The target is a bacterial protein containing a Lon proteolytic domain, and the chain shown may be only one domain of it. The site takes in a β-sheet face, the edge of that sheet, and nearby loops and helices.

Target sequence: MLVEIQALVSSTKFGAGRRMTQGYDQNRASLLIAVLEKRLGLHLAGEDCFVNVAGGIEVDEPAADLGVIAAIASSFRNLQVAPEVALFGEVGLTGEVRGVLQAQARAREAQTLGFKKLILPESNKKGLEKLLGMRVVGVKNLDEAMDAIF

Starting minibinder, 79 residues: HEEEEGLTEEEREREREEEKRSRRNLKKRKRFLKNMLKPKKAGGGNQPVMVKAKPRKKDKKLRREIQKFIDEIDEALAQ

Modelled complex:
């Protein structure tokens, strides 16, 4: 299903930034923030970072990881994600983007919803390049993901 | 001696701009936090994600912490 992940990264004068997460595992969000700092050099330690899954729902699967990363990076860099882009993917501690289950079903739903671009793990791309009217972009790591998203 | 008060005026202008920026950031923070308490879709940069999801169960501790931050922001804005 389509889920909207929201994030706010904001400077604070109180030393270490606060972390609050709703609708997604807090420990997982903290790990992804650390991965962002280590692999992409985003200086988030002095920033408050809030993450919310919109719509009164929660997500407890790793396919949301890339979405959390994208939302945080978008807020930190003050850059909007390109319009009509959807994504999914698991992010590992070294910044690798891992394949997830049911990639075809996720991609078909994105196509039905009218997205023009889908970003997903490179390992999940096989057999999905034929989706009409939607560009499917596989990524192997966060650097490639950031380039595909912004 | 040129404008001896020019530096003071420049310092005041910078402080006013910093105050305006700081208040805007506090208001953004409060808006985001209030959105977390209410499941309404309140604009802003969102990342669409294709995932499995389920209804969120209430977390009274988290909601209390969110309200506490909102109260801290309101106190700061009142000064």
């Amino acid at each position: 299903m389509l889920v909207e992940i929201q994030a706010l990264v904001s400077s604070t004068k109180f030393g270490a930034g606060r972390r609050m997460t709703q609708g997604y595992d807090q420990n997982r969000a903290s790990l992804l923030i650390a991965v962002l700092e280590k692999r992409l050099g985003l200086h988030l330690a002095g920033e408050d970072c809030f993450v919310n899954v919109a719509g009164g729902i929660e997500v407890d699967e790793p396919a949301a990881d890339l979405g959390v990363i994208a939302a945080i990076a978008s807020s930190f860099r003050n850059l909007q994600v390109a319009p009509e882009v959807a994504l999914f993917g698991e992010v590992g501690l070294t910044g690798e983007v891992r394949g997830v289950l049911q990639a075809q079903a996720r991609a078909r739903e994105a196509q039905t919803l009218g997205f023009k671009k889908l970003i997903l793990p490179e390992s999940n791309k096989k057999g999905l390049e034929k989706l009409l009217g939607m560009r499917v972009v596989g990524v192997k790591n966060l650097d490639e993901a950031m380039d595909a998203i912004f | 001696h040129e404008e001896e008060e020019g530096l003071t005026e420049e310092e005041r202008e910078r402080e006013r701009e910093e105050e305006k920026r700081s208040r805007r950031n506090l208001k953004k923070r409060k808006r985001f936090l209030k959105n977390m308490l209410k499941p309404k879709k309140a604009g802003g940069g969102n990342q669409p994600v294709m995932v499995k999801a389920k209804p969120r169960k209430k977390d009274k501790k988290l909601r209390r912490e969110i309200q506490k931050f909102i109260d801290e922001i309101d106190e700061a804005l009142a000064q």

The starting binder lays its two helices over the sheet face and runs a strand along the target's Met1 to Ile5, followed by a loop beside the target's Gly56 to Glu61. All structures and binding outcomes here are computed, with nothing measured.

The first candidate, Arg29Gln + Asn46Ile, ranks far higher than the start. In the binder's first helix, Gln29 stays against the target's Leu8 and Phe50, keeps the hydrogen bond to Ser10, and replaces a salt bridge to Asp48 with a hydrogen bond. On the strand, Ile46 still touches the target's Glu4 without hydrogen-bonding to it. The compact glutamine may fit better, or isoleucine may favor the strand shape. Both swaps are carried forward.

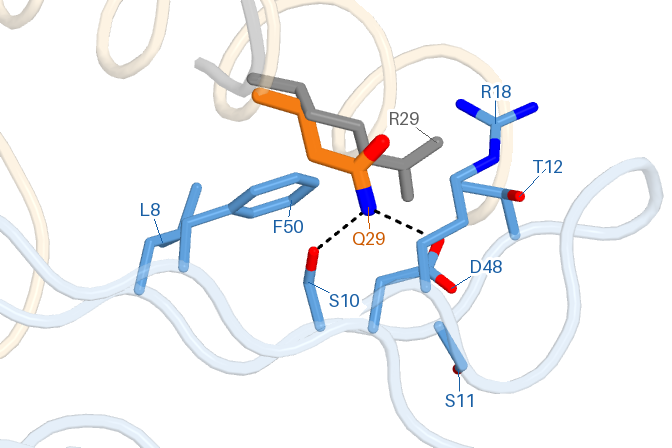
Arg29Gln, old side chain in gray and new in orange, with target residues including Leu8, Ser10, Asp48 and Phe50 in blue. Only one of the repeated predictions is pictured each time, with dashes for its possible hydrogen bonds; a bond that most other predictions lack is treated as absent in the text.

Phe32Ile + Val51Gly ranks far below the best design so far, and its placement is too uncertain to read contacts from. The binder's Phe32 had covered the target's Gln6 to Leu8 and Phe50 to Asn52, while the binder's Val51 sat among Val3, Val59, Ala63 and Ala64. Shrinking either could leave hydrophobic surface unfilled.

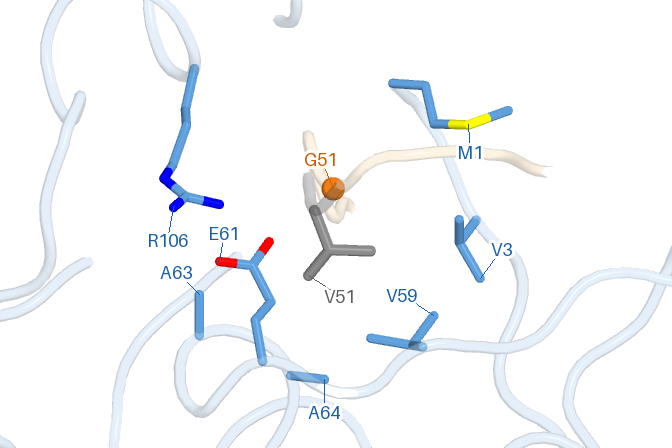
Val51Gly, laid onto the earlier pose, near the target's Val3, Val59, Ala63 and Ala64.

With Met36Leu + Arg56Leu, predicted binding is sharply reduced. Leu36, in the first helix, keeps the target's Gln22 and Asn52 but loses Met20. In the loop, Leu56 cannot make arginine's side-chain hydrogen bonds to the target backbone at Val53 and Ile57. That polar loss is a plausible cause, though Leu36 may contribute.

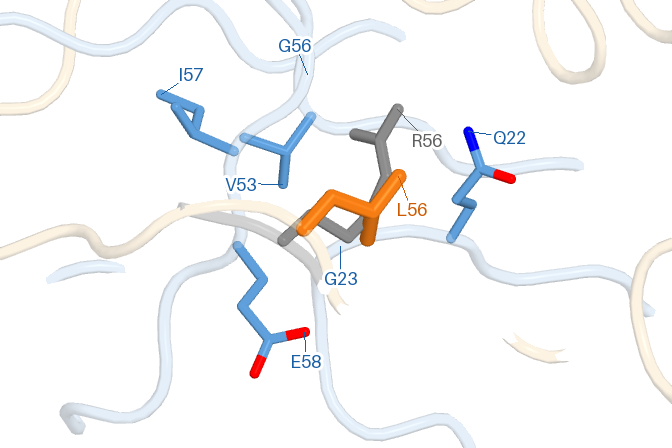
Arg56Leu beside the target's Gln22, Val53, Gly56 and Ile57.

Arg21Leu + Pro48Arg leaves predicted binding essentially unchanged. Helix position 21 has no lasting contact either way. On the strand, Arg48 retains the backbone pairing with the target's Leu87 and contact with Phe115, and adds Leu2 and Pro83. The backbone may matter more than the side chain in this arrangement. Neither swap is kept.

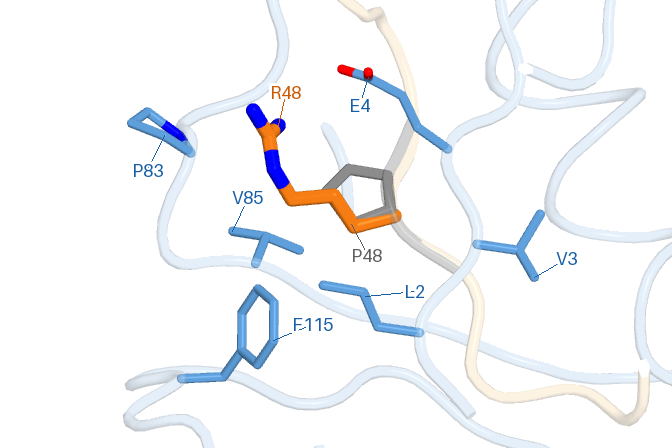
Pro48Arg near the target's Leu2, Pro83 and Phe115.

Ala42Lys ranks about level and is set aside. This loop residue moves from the target's Gln6 to Glu4, but no salt bridge appears despite the opposite charges. The binder's Gly45 also loses its backbone pairing with the target's Ala7, so gains and losses may cancel.

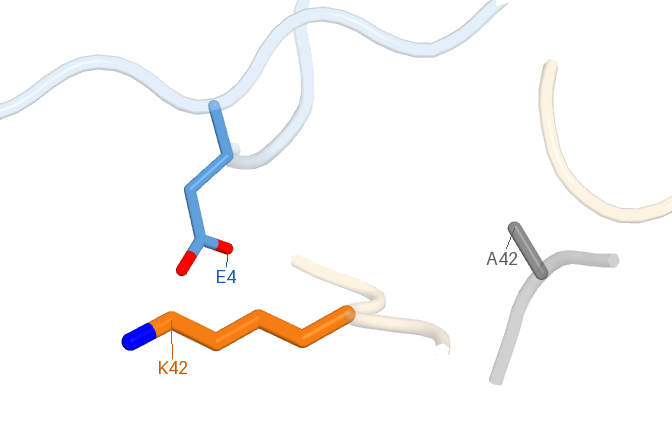
Ala42Lys by the target's Glu4, with the old binder laid onto the new pose.

Leu26Met + Val49Leu makes no clear difference to predicted binding and is not kept. Helix residue Met26 stays by the target's Thr12 and exchanges Phe14 for Lys13. On the strand, Leu49 holds the target's Ile5, Gly67 and Leu87 and extends to Val3 and Ala64. This hydrophobic groove appears to accept the larger side chain without rewarding it.

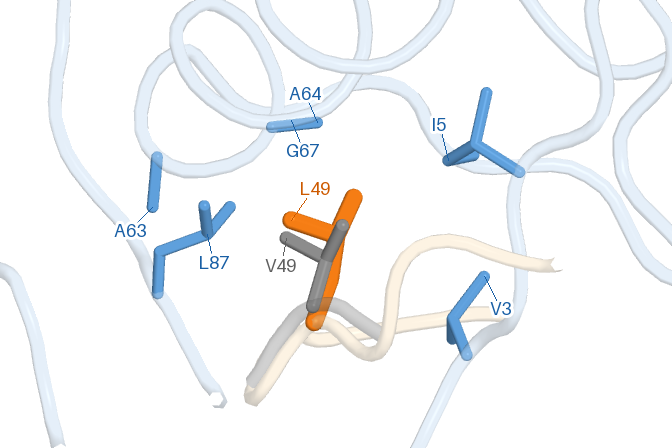
Val49Leu among the target's Val3, Ile5, Ala64 and Leu87.

Ala53Gly is predicted to boost binding and joins the best design so far. Alanine rested against the target's Met1 and Ile57, whereas glycine only grazes these, Glu58 and Val59. The binder's Arg56 also loses its hydrogen bond to the target's Ile57. The contacts do not explain the gain, though glycine may let the loop bend with less strain.

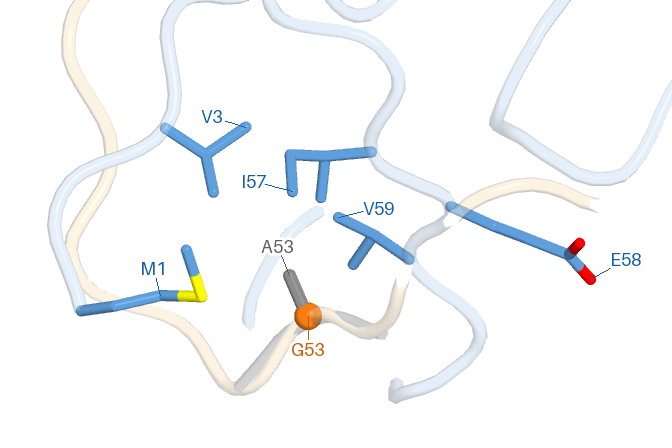
Ala53Gly next to the target's Met1, Ile57, Glu58 and Val59.

Phe32Ile + Phe69Gln is expected to be a much weaker binder, with no reliable placement. Both rings had touched the target's Phe50, and Phe69, on the second helix, also met Arg18 and Met20. A smaller aliphatic group and a polar amide probably cover this face poorly. Phe32Ile is common to both poorly placed candidates so far, which casts suspicion on it without isolating it.

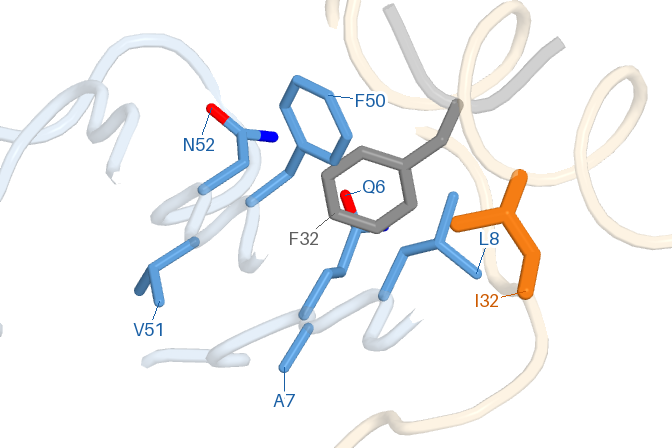
Phe32Ile by the target's Gln6, Leu8, Phe50 and Asn52.

Gly53Asp + Pro55His ranks far lower. Both loop positions had brushed the target around Glu58, and neither new residue holds a contact. Aspartate brings negative charge toward an acidic target loop, and replacing glycine and proline together may reshape the binder's loop. Either could account for the drop.

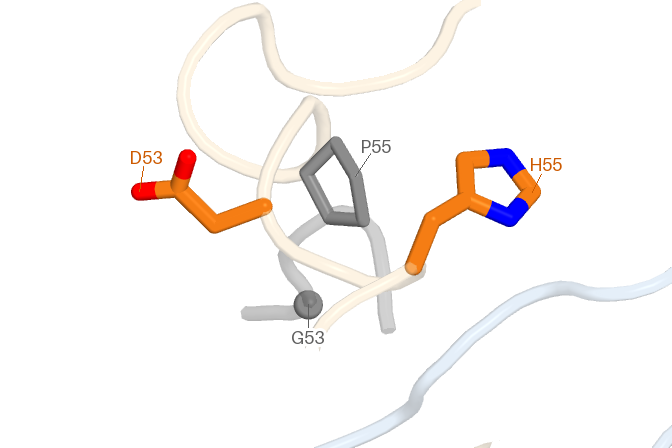
Gly53Asp + Pro55His, with the old binder laid onto the new pose and no target residue near enough to draw.

For Glu19Lys + Pro48Asn, predicted binding is about the same, and neither swap is adopted. Lys19 gives up the first helix's salt bridge to the target's Lys13, suggesting that this bridge is dispensable. Asn48, like arginine before it, preserves the pairing with the target's Leu87 and contact with Phe115 while adding Leu2.

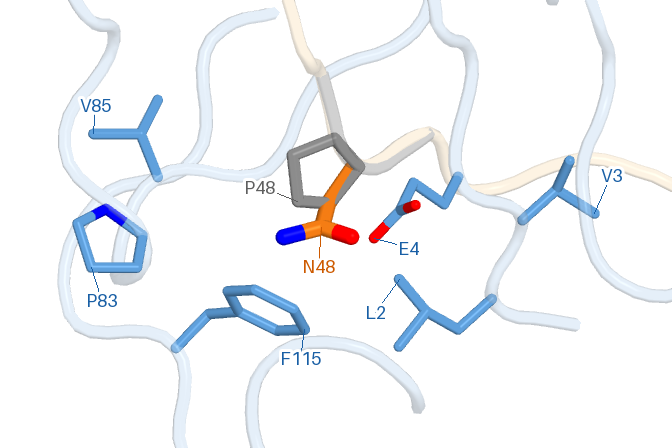
Pro48Asn near the target's Leu2 and Phe115.

Gln29Tyr + Val51Asn is predicted to diminish binding greatly. The binder shifts on the target. Tyr29 keeps a hydrogen bond to the target's Asp48 but loses the one to Ser10. The binder's Asn51 leaves the pocket around the target's Val3, Val59 and Ala64 for Gln102 and Arg106, and its backbone pairing with Met1 is gone. A polar amide likely suits that pocket badly, although the bulky tyrosine may also displace the helix.

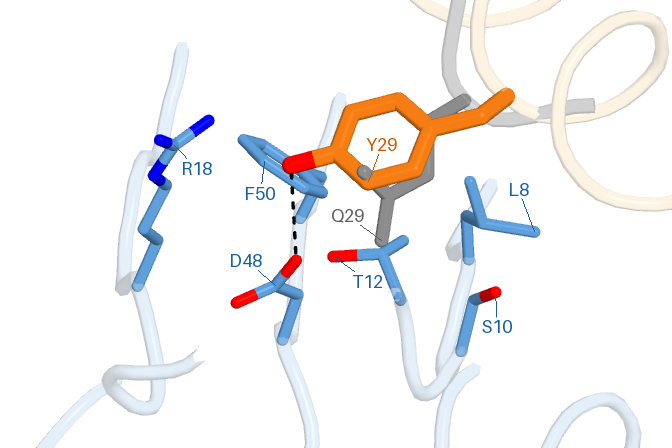
Gln29Tyr beside the target's Leu8, Ser10, Asp48 and Phe50.

Phe32Tyr + Arg63Trp ranks far lower, and the prediction cannot settle where it sits. Arg63, on the second helix, had no lasting target contact, so attention falls on position 32, where the target's Gln6, Leu8, Phe50 and Asn52 may leave no room for a hydroxyl. Tryptophan could also disturb the binder's own fold.

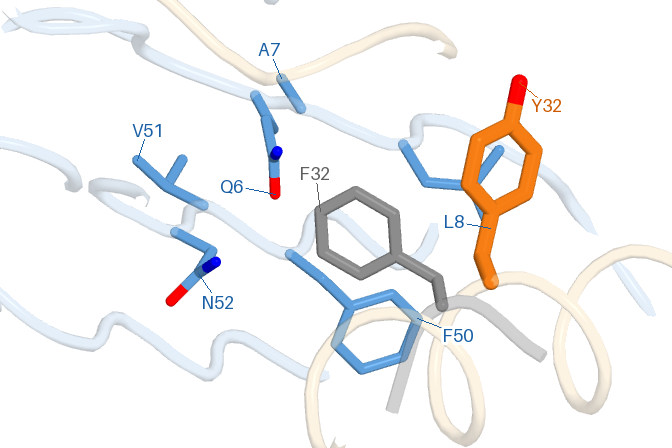
Phe32Tyr, laid onto the earlier pose, near the target's Gln6, Leu8, Phe50 and Asn52.

Predicted binding is reduced by Met50Lys + Phe69Ala. The strand's Met50 had lain against the target's Leu2, Ala86, Glu109 and Ala110 and paired with Leu87. Lysine makes only glancing contacts, and backbone pairing with the target's Ile5 is lost further along. Ala69 hardly reaches the target's Arg18 and Met20 and loses Phe50. Lost hydrophobic burial at either site could be responsible.

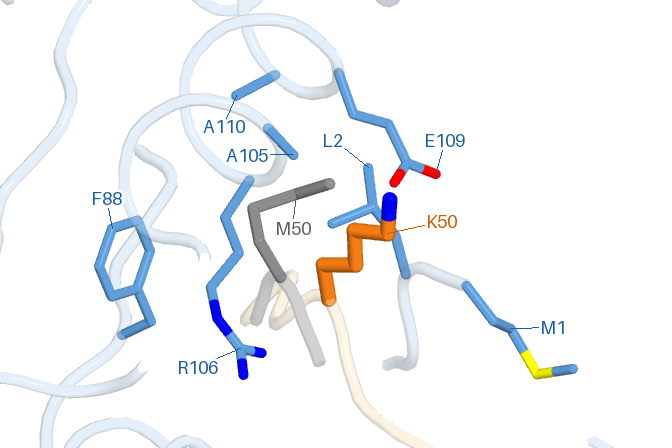
Met50Lys near the target's Met1, Leu2, Arg106 and Glu109.

Lys52Ser ranks about the same and is not carried forward. Serine loses lysine's side-chain contact with the target's Glu61 but keeps the backbone hydrogen bond to it, which seems to be this loop position's main contribution.

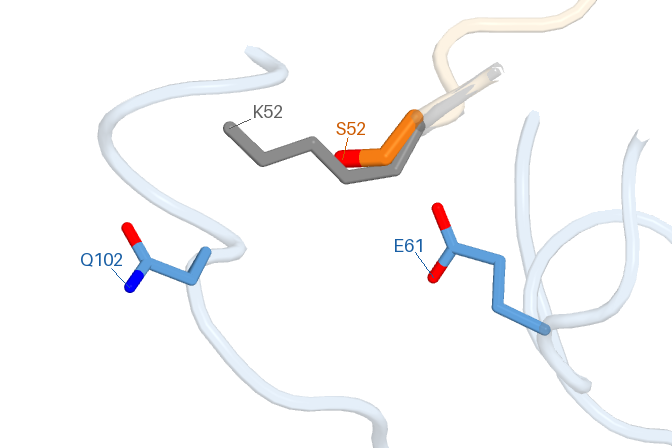
Lys52Ser by the target's Glu61 and Gln102.

Ser22Gln + Ile46Asn is expected to be a weaker binder. The binder's new helix residue Gln22 keeps the hydrogen bond to the target's Lys13 backbone and adds Thr12, while Asn46 touches the target's Glu4 and Gln6. These contacts do not explain the decline. Undoing Asn46Ile may matter, since isoleucine favors strands, but the swap is never tested alone.

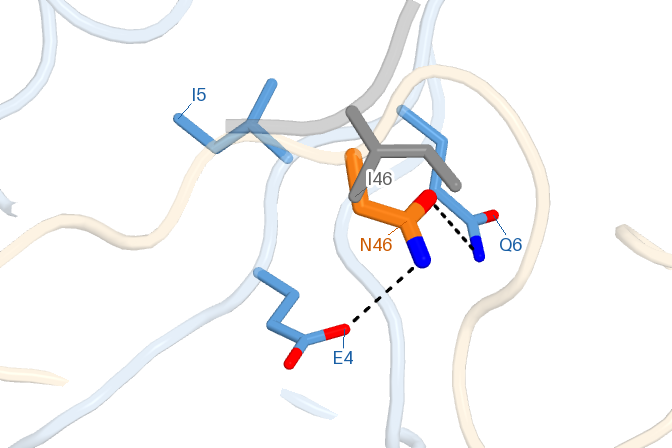
Ile46Asn beside the target's Glu4, Ile5 and Gln6.

With Pro48Val + Lys54Arg, predicted binding is improved, and both swaps are kept. The binder's strand slides by one residue. Val48 leaves the target's Phe115 and takes over Val49's role, pairing with the Val3 backbone and lying against Ile5, Leu87 and Phe88. Ile46 now pairs with the target's Ile5, and the binder's Met50 fills the pocket its Val51 had held. In the loop, Arg54 keeps the salt bridge to the target's Asp60 and adds one to Glu58.

Valine offers a backbone NH that proline lacks, plus a branched hydrophobic side chain. Arginine and asparagine offer that NH too and gave no gain, so the side chain may be what favors the new alignment. The improvement could also come from Arg54.

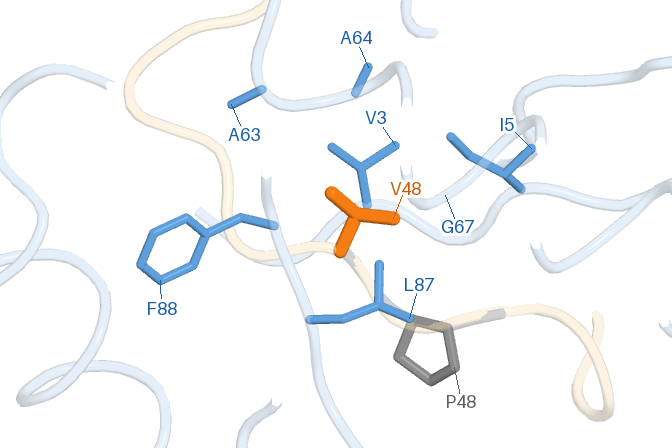
Pro48Val among the target's Val3, Ile5, Leu87 and Phe88.

This candidate is the best overall. It carries Arg29Gln + Asn46Ile + Pro48Val + Ala53Gly + Lys54Arg, ranks far above the start, and has a confidently predicted interface.

Final sequence: HEEEEGLTEEEREREREEEKRSRRNLKKQKRFLKNMLKPKKAGGGIQVVMVKGRPRKKDKKLRREIQKFIDEIDEALAQ

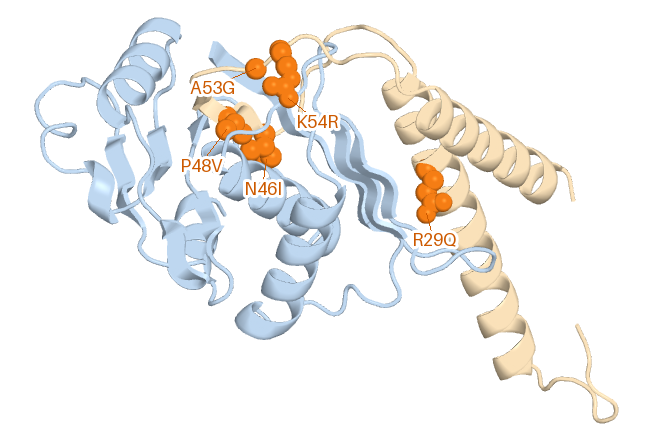
The final complex, target in pale blue and binder in pale orange, with side chains that differ from the start as orange spheres.

On the target's sheet face, the predictions favor phenylalanine at binder positions 32 and 69, both against the target's Phe50, and glutamine at 29 to hydrogen-bond with Ser10 and Asp48. Candidates that replace either phenylalanine rank lower, even with tyrosine at 32, though each also carries another swap.

Along the sheet edge, they favor a strand paired through its backbone with the target's Met1, Val3, Ile5 and Leu87, with hydrophobic side chains at binder positions 46, 48 and 50 pointing into the groove. The pocket by the target's Val3, Val59 and Ala64 appears to need a nonpolar occupant, whichever binder position supplies it.

In the loop, they favor glycine at 53, a positive side chain at 54 facing the target's Glu58 and Asp60, and arginine at 56 to hydrogen-bond with the target backbone. Binder positions 19, 21, 26, 42 and 52 look tolerant of the swaps tried. The changes to avoid, on this computed evidence, are those that thin the aromatic cover, put polar residues or glycine in the hydrophobic pocket, bring negative charge to the acidic loop, or remove Arg56's hydrogen bonds.